# A nanobody against a cyanobacterial nucleotidyl transferase domain

The target was a polymerase nucleotidyl transferase domain-containing protein from Cyanophyceae, possibly just one domain of it. Its site combined strands near the C-terminus with neighbouring helices, including those near the N-terminus.

Target sequence: MNIQKKSSNFIQQRLKLSPIDITNICEQWKIKKMSLFGSILREDFNHNSDIDILIQFAPYARQGLLTLAKLKHHLEDMTQRSVDIVVQESVENSENWIRKEEILNTAQIIYEQR

Starting nanobody: EVQLVESGGGLVQAGGFLRLSCELRGSTFSLNNVAWFRQAPGKEREFVAGMVLDTSYAEFVKGRFTISRDNAKSTVYLQMSSLKPEDTAIYFCARVINLFGEISEEQVTYWGRGTQVTVSS

The two are predicted to dock like this:
Amino acid sequence: MNIQKKSSNFIQQRLKLSPIDITNICEQWKIKKMSLFGSILREDFNHNSDIDILIQFAPYARQGLLTLAKLKHHLEDMTQRSVDIVVQESVENSENWIRKEEILNTAQIIYEQR
Amino acid sequence: EVQLVESGGGLVQAGGFLRLSCELRGSTFSLNNVAWFRQAPGKEREFVAGMVLDTSYAEFVKGRFTISRDNAKSTVYLQMSSLKPEDTAIYFCARVINLFGEISEEQVTYWGRGTQVTVSS
Repeated sequence: MNIQKKSSNFIQQRLKLSPIDITNICEQWKIKKMSLFGSILREDFNHNSDIDILIQFAPYARQGLLTLAKLKHHLEDMTQRSVDIVVQESVENSENWIRKEEILNTAQIIYEQR
Repeated sequence: EVQLVESGGGLVQAGGFLRLSCELRGSTFSLNNVAWFRQAPGKEREFVAGMVLDTSYAEFVKGRFTISRDNAKSTVYLQMSSLKPEDTAIYFCARVINLFGEISEEQVTYWGRGTQVTVSS
């Protein structure tokens, strides 16, 4: 039995975004790769849980604090949950290697440009 | 861009073992979204093993293959043991997204070039 089939189904239910929604968001916001991490991937996820999203922007995409705030707001409106956005470069440059390793070892890619 | 570079294939006798490697270049993340597929001559490409959220294996593996990783080397391994002539195929490493349920070719964003495994009687 393919356990991945069940895992992907509950992730889609928790995220409440279709593949088309994800593609449109990533194209609009020039996101090269979007990944999930944190409790959304685990059994302790509940109605109070945040959605933790790891994002890599496309090269030459303009990013700033205002851009991230607007993206966060947009995702919160669509998912009806608090969303925490982490930019991949900030994780790669982090001196907190325990957190870095935990994110890298648990993140699941849900969108990636070909 | 993202590249997947397979190595470790070759000729081996039935009952033998091989370890395939898949080095992920151009990305520092998500060895958790890597799967192995294989294609025997005249057959469709089929899923072998995946490290997508959890590890998973095709039924024909039956505990003979183990998928693992080394994050420091950005490498995913497929340890193959108790090899049979039926395992003869080109083995492909693939980067997959995890949103559509089952692991299939439709989820693949990047393919490796493949490495040949030949198991003789």

Residues are numbered sequentially along each chain, not by an antibody scheme. Every structure and binding effect here was computed, not measured. Each round altered the best design so far, called the parent.

## CDR1, CDR3 and the target's strands

Round 1 combined S30G and T109I, with a predicted outcome of a less stable complex. In CDR1, Ser30 had hydrogen-bonded to the backbone of target Ala107, whereas glycine only grazed target Leu104. In CDR3, isoleucine lost Thr109's hydrogen bond to target Glu112, though it packed there and its backbone bonded to target Arg114. Losing either hydroxyl could have mattered, and the parent stayed.

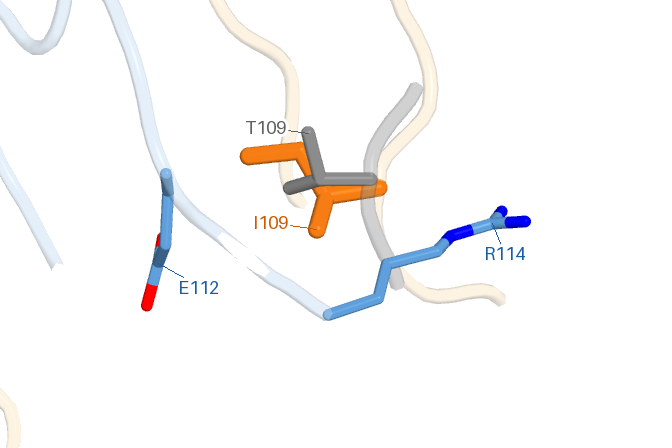
T109I beside target Glu112 and Arg114, with the old side chain gray, the new one orange and target residues blue. The close-ups each come from a single predicted structure, whose polar contacts are dashed; the text counts only contacts that most of the models share.

In round 2, the N33M and L99M variant, set against the parent, was predicted to be a far weaker binder. CDR1's Asn33 had packed against target Gln108 and Ile109 and hydrogen-bonded to the latter's backbone, while CDR3's Leu99 had met target Pro19. The variant had no reliable pose. Methionine lacks asparagine's amide, a plausible but unisolated cause.

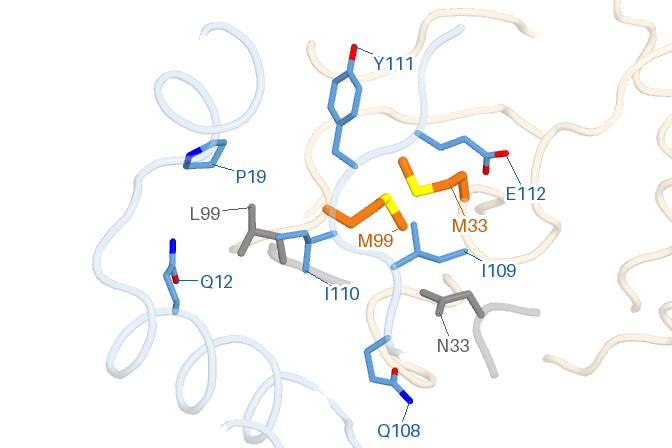
L99M and N33M, with target residues including Pro19, Gln108 and Ile109.

Round 3 brought D54E and I97S, which relative to the parent probably bound better in the model. CDR2's Asp54 had lacked a steady partner, and the longer glutamate reached target Ser7. CDR3's Ile97 had rested on target Ile109, Ile110 and Tyr111. Serine instead packed against Tyr111 and Glu112 and made a backbone-to-backbone hydrogen bond with Tyr111. Perhaps the smaller residue let the loop settle against the strand, though neither substitution was tested alone. Both were carried forward.

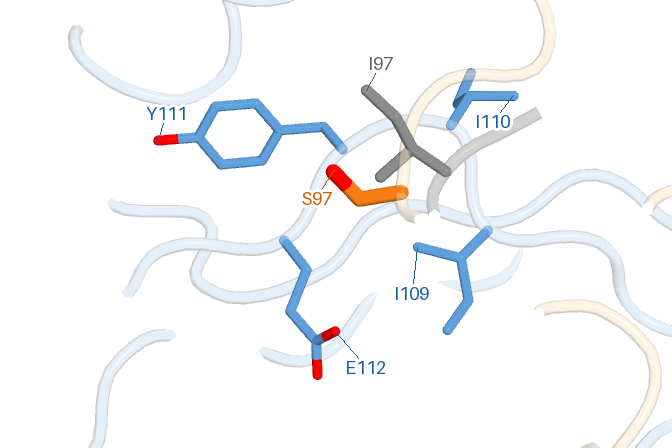
I97S beside target Ile109, Ile110, Tyr111 and Glu112.

Round 4 tried S56R and R95V, and according to the prediction the variant bound far worse than the parent. Binder Ser56 had touched target Gln4. CDR3's Arg95 had packed on target Ile109 and formed a salt bridge with Glu112, despite the like charge of target Lys33 nearby. No dependable pose emerged. Valine could not supply that bridge, although the bulky new arginine in CDR2 may also have interfered.

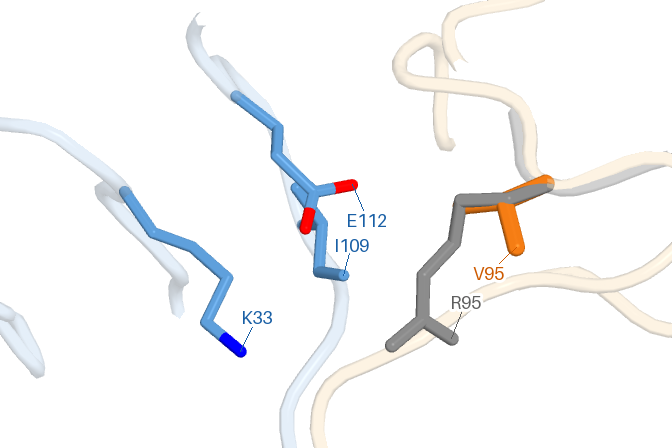
R95V laid onto the parent's pose, with target Lys33, Ile109 and Glu112.

## The CDR3 tip and its flanks

The round 5 variant, N98S with L99F, was predicted to preserve affinity. Binder Asn98 had only brushed the target, while serine hydrogen-bonded to the backbone of target Ile110. Binder Leu99 had packed on target Gln108 and Ile110, and phenylalanine extended this to Ser8, Ile11 and Leu36. Other contacts slipped, including binder Ser97's packing on target Tyr111. A broader footprint brought no net gain, so the parent stayed.

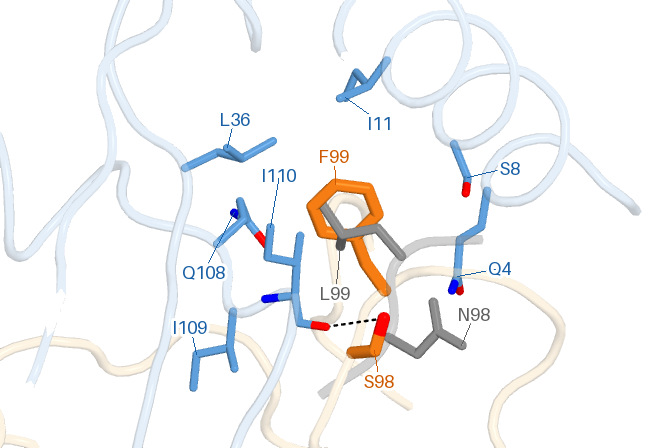
L99F and N98S, with target residues including Ser8, Ile11, Leu36, Gln108 and Ile110.

As for S30A and L53N in round 6, the binder was predicted to end up binding far worse. Alanine gave up binder Ser30's hydrogen bond to target Ala107. CDR2's Leu53 had lain against target Ser7, Phe10, Leu41 and Gln108. Asparagine kept the backbone bond to Gln108 and touched Ile11, but left Phe10 and Leu41. A small polar amide may have suited this hydrophobic patch poorly.

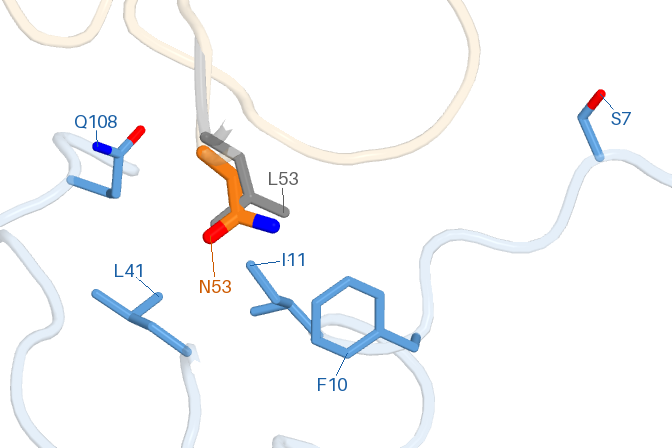
L53N with target Ser7, Phe10, Ile11, Leu41 and Gln108.

Round 7 made Y110N alone, and its predicted outcome was a severely destabilized complex. CDR3's Tyr110 had packed on target Glu112 and hydrogen-bonded to the backbone of Gln113. With asparagine, the binder could not be placed reliably. This substitution was enough by itself, perhaps because the short side chain could not span the same distance.

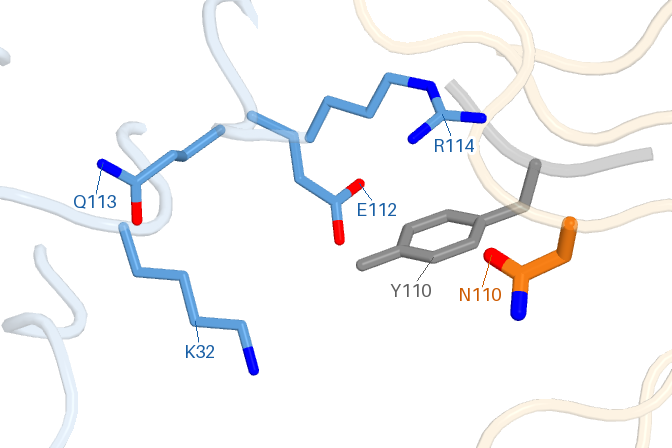
Y110N with target Lys32, Glu112, Gln113 and Arg114.

In round 8, the T28A and F100W variant was modelled as a stronger binder than the parent. CDR1's Thr28 had no steady contact, and alanine merely grazed target Leu104. At the CDR3 tip, Phe100 had sat against target Ile11, Gln12, Pro19 and Ile22. Tryptophan kept these and added Ile110. Its larger ring plausibly covered this mostly hydrophobic surface better, though the credit could not be divided. Both substitutions joined the parent.

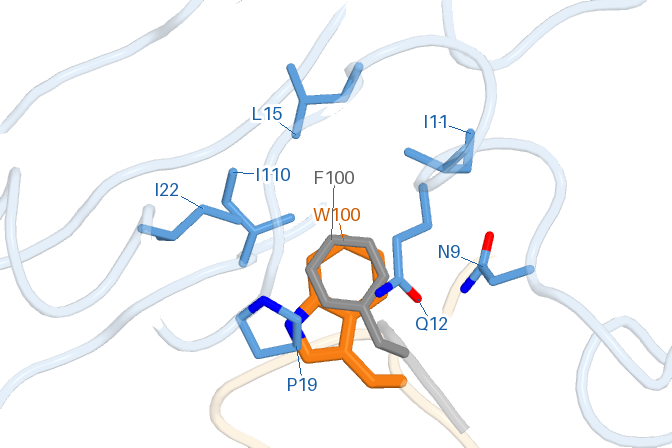
F100W with target residues including Ile11, Gln12, Pro19, Ile22 and Ile110.

## The base of CDR3

Round 9 paired R95Q with Y110N, and relative to the parent the variant was expected to bind far worse. Binder Arg95 and Tyr110 had both engaged target Glu112, by salt bridge and packing respectively, and without them no credible pose was found. Since Y110N had already been damaging alone, this said little about glutamine.

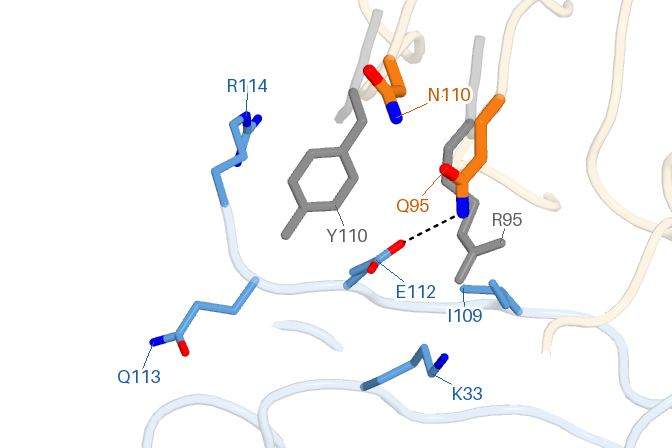
R95Q and Y110N, with target residues including Lys33, Ile109 and Glu112.

Round 10 introduced S27G and R95G, and the prediction had the variant binding far worse than the parent. CDR1's Ser27 had only skimmed target Lys33, whereas binder Arg95 had engaged target Ile109 and Glu112. The pose was again unresolved. Losing the arginine seemed the likelier cause, although the glycines could also have loosened the loops.

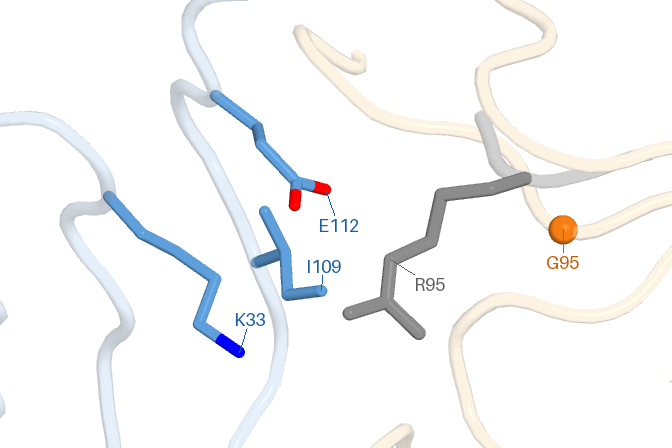
R95G with target Lys33, Ile109 and Glu112.

## The loops facing the target's N-terminal region

The round 11 variant, L31F with L53F, was predicted to lower affinity sharply. Binder position 31 only grazed target Leu104 with either side chain. Phenylalanine at binder position 53 packed on target Ile11, Leu41 and Gln108, but lost leucine's contact with Phe10 and its backbone bond to Gln108. The backbone pairing of binder Ser97 with target Tyr111 also vanished, suggesting that one or both rings had shifted the binder.

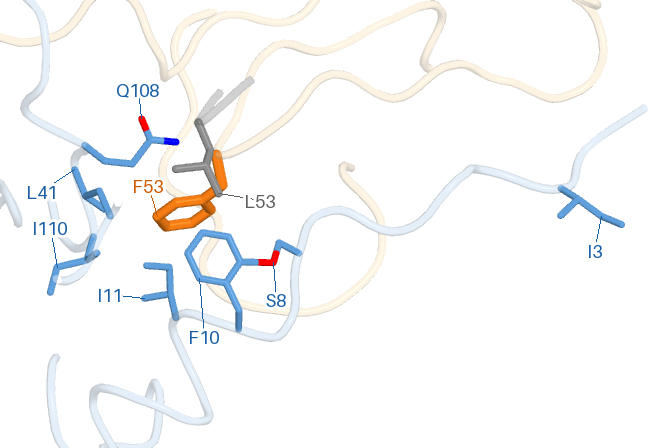
L53F with target residues including Phe10, Ile11, Leu41 and Gln108.

As for L53D and G101Q in round 12, modelled binding ended up far worse. Binder Leu53 had packed on target Phe10, Ile11 and Gln108, while CDR3's Gly101 had just reached target Gln4. No trustworthy pose remained. Burying a carboxylate against hydrophobic residues is generally costly, but replacing the glycine may have contributed too.

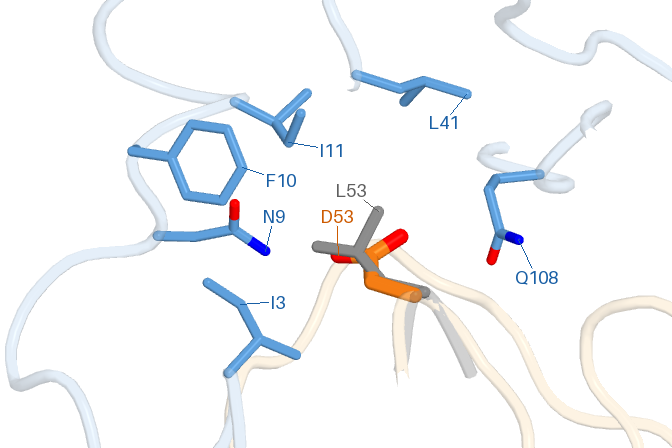
L53D laid onto the parent's pose, with target residues including Phe10, Ile11, Leu41 and Gln108.

Round 13 tested G101R alone, with a predicted outcome of a less stable complex. Where glycine had grazed target Gln4, arginine merely grazed Gln4 and Ser8. Elsewhere, binder Asn32 lost its hydrogen bond to target Gln108, and binder Asn98 its packing on target Ile110. Glycine permits backbone angles that other residues resist, so it may have been shaping the CDR3 tip.

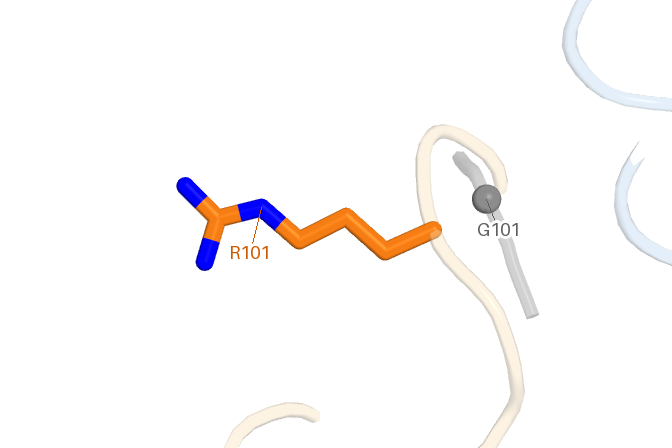
G101R, with no target residue close enough to be drawn.

In round 14, the N33M and G101V variant was computed to be a far weaker binder than the parent, and its placement was uncertain. It removed the side chain of binder Asn33, which had hydrogen-bonded to target Ile109's backbone, and put a branched residue in place of the glycine near target Gln4. Either could have done the harm.

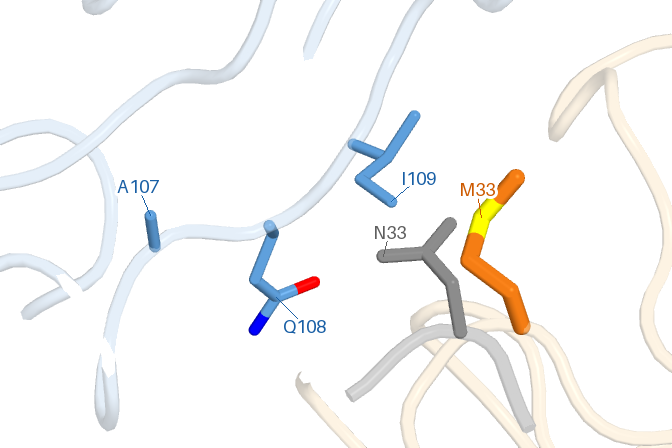
N33M with target Ala107, Gln108 and Ile109.

Round 15 made V52A and E54D in CDR2, which relative to the parent probably bound far worse in the model. Binder Val52 had lightly touched target Gln4 and Gln108, and binder Glu54 had skimmed target Ile3. Such faint contacts did not explain why no reliable pose survived. Aspartate had been compatible with the starting pose, so valine may have been supporting the loop.

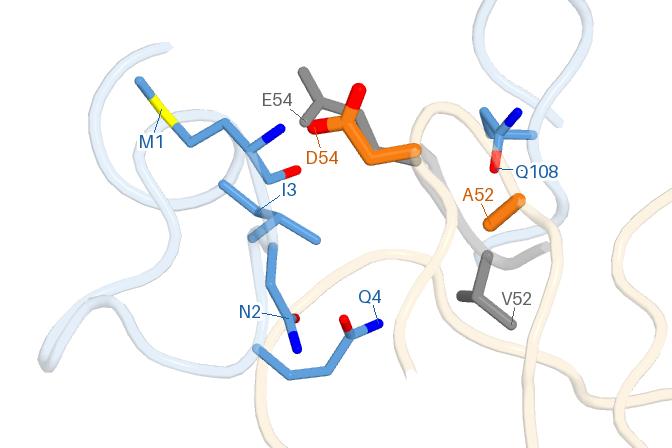
E54D and V52A laid onto the parent's pose, with target residues including Ile3, Gln4 and Gln108.

Round 16 tried L99I alone, and according to the prediction it bound the target better than the parent. Leucine had packed on target Gln108 and Ile110, whereas isoleucine packed on Ile11 and Ile110. Binder Phe29, Leu53 and Glu102 also gained contacts with target Leu54, Ser8 and Lys5, respectively. The side chains are the same size, so isoleucine's branching probably fitted this hydrophobic spot better. It was carried forward.

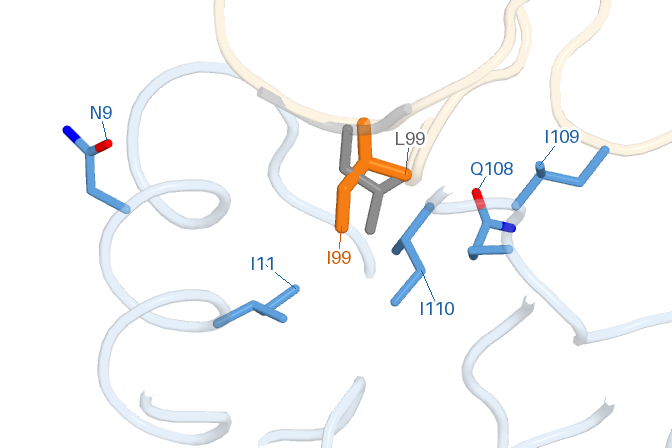
L99I with target residues including Ile11, Gln108 and Ile110.

## CDR2 and the base of CDR3

The round 17 variant, L53Y with Y110R, was predicted to preserve affinity. Binder Tyr53 kept leucine's contacts, including the backbone bond to target Gln108, added packing on Ser7, Phe10 and Leu41, and hydrogen-bonded to Leu41's backbone. Binder Arg110 gave up tyrosine's packing on target Glu112 but bonded to the backbone of Gln113. Both substitutions may have been tolerated, or a gain may have hidden a loss. The parent stayed.

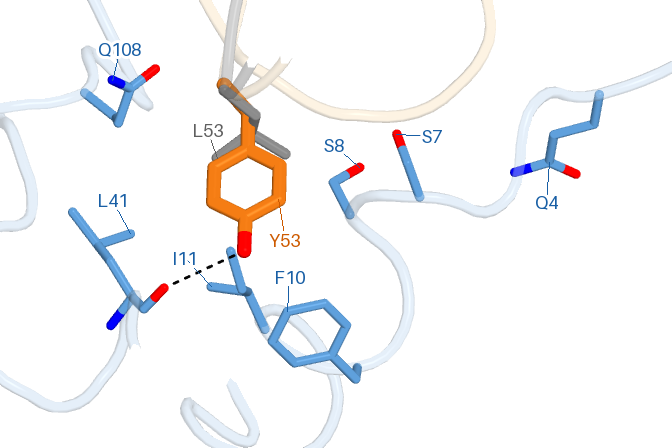
L53Y with target residues including Ser7, Phe10, Ile11, Leu41 and Gln108.

As for V52N and R95F in round 18, the binder was predicted to end up binding far worse. Binder Val52 had packed on target Gln4, and binder Arg95 had bridged to target Glu112. No firm pose was obtained. Phenylalanine offered bulk without charge, which fitted a need for the salt bridge, though the polar substitution in CDR2 was also suspect.

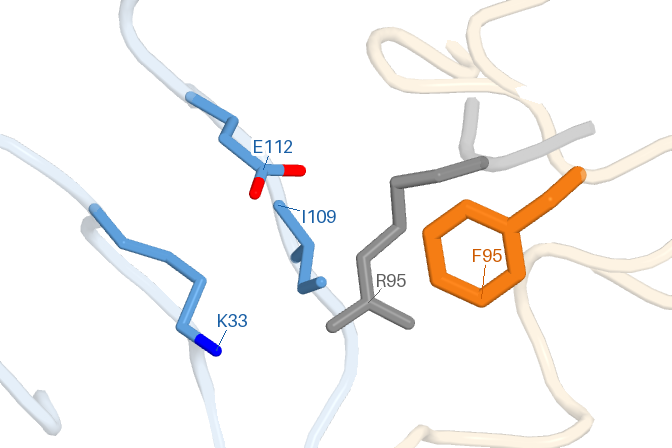
R95F with target Lys33, Ile109 and Glu112.

## The whole interface

The best design came from round 16 and carried T28A, D54E, I97S, L99I and F100W. It was predicted to bind far better than the start, with a confidently modelled interface.

Final nanobody: EVQLVESGGGLVQAGGFLRLSCELRGSAFSLNNVAWFRQAPGKEREFVAGMVLETSYAEFVKGRFTISRDNAKSTVYLQMSSLKPEDTAIYFCARVSNIWGEISEEQVTYWGRGTQVTVSS

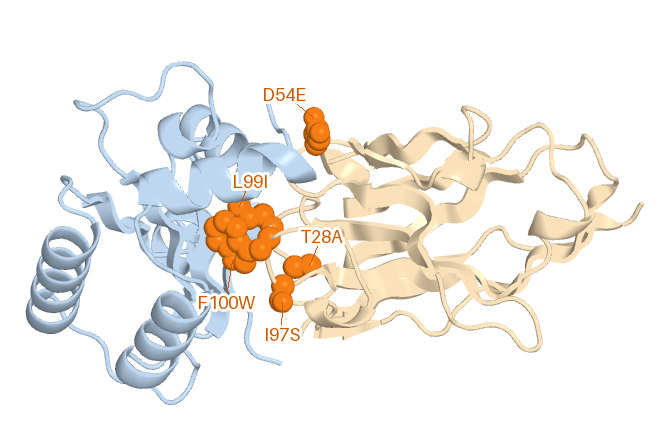
The final complex, with the target pale blue, the binder pale orange and side chains that differ from the start as orange spheres.

The predictions favored hydrophobic side chains at the CDR3 tip: binder Ile99 against target Ile11 and Ile110, and Trp100 reaching across to Pro19 and Ile22, followed by glycine at binder position 101. Binder position 53 suited leucine, or possibly tyrosine, with its backbone bonded to target Gln108. Binder Phe29, never varied, covered target Val91 and Leu104.

Along the target's C-terminal stretch, they favored polar residues: binder Ser30, Asn32 and Asn33 bonding to the target's backbone, and a small Ser97 pairing with target Tyr111. Around target Glu112, they favored binder Arg95 for the salt bridge, Thr109 for a hydrogen bond, and a long side chain such as tyrosine at position 110.

The clearest binder substitutions to avoid were Y110N and G101R, each predicted to weaken binding alone. The predictions also disfavored replacing Ser30, Asn33, Val52 or Arg95, or putting asparagine, aspartate or phenylalanine at position 53, although that evidence came only from paired substitutions.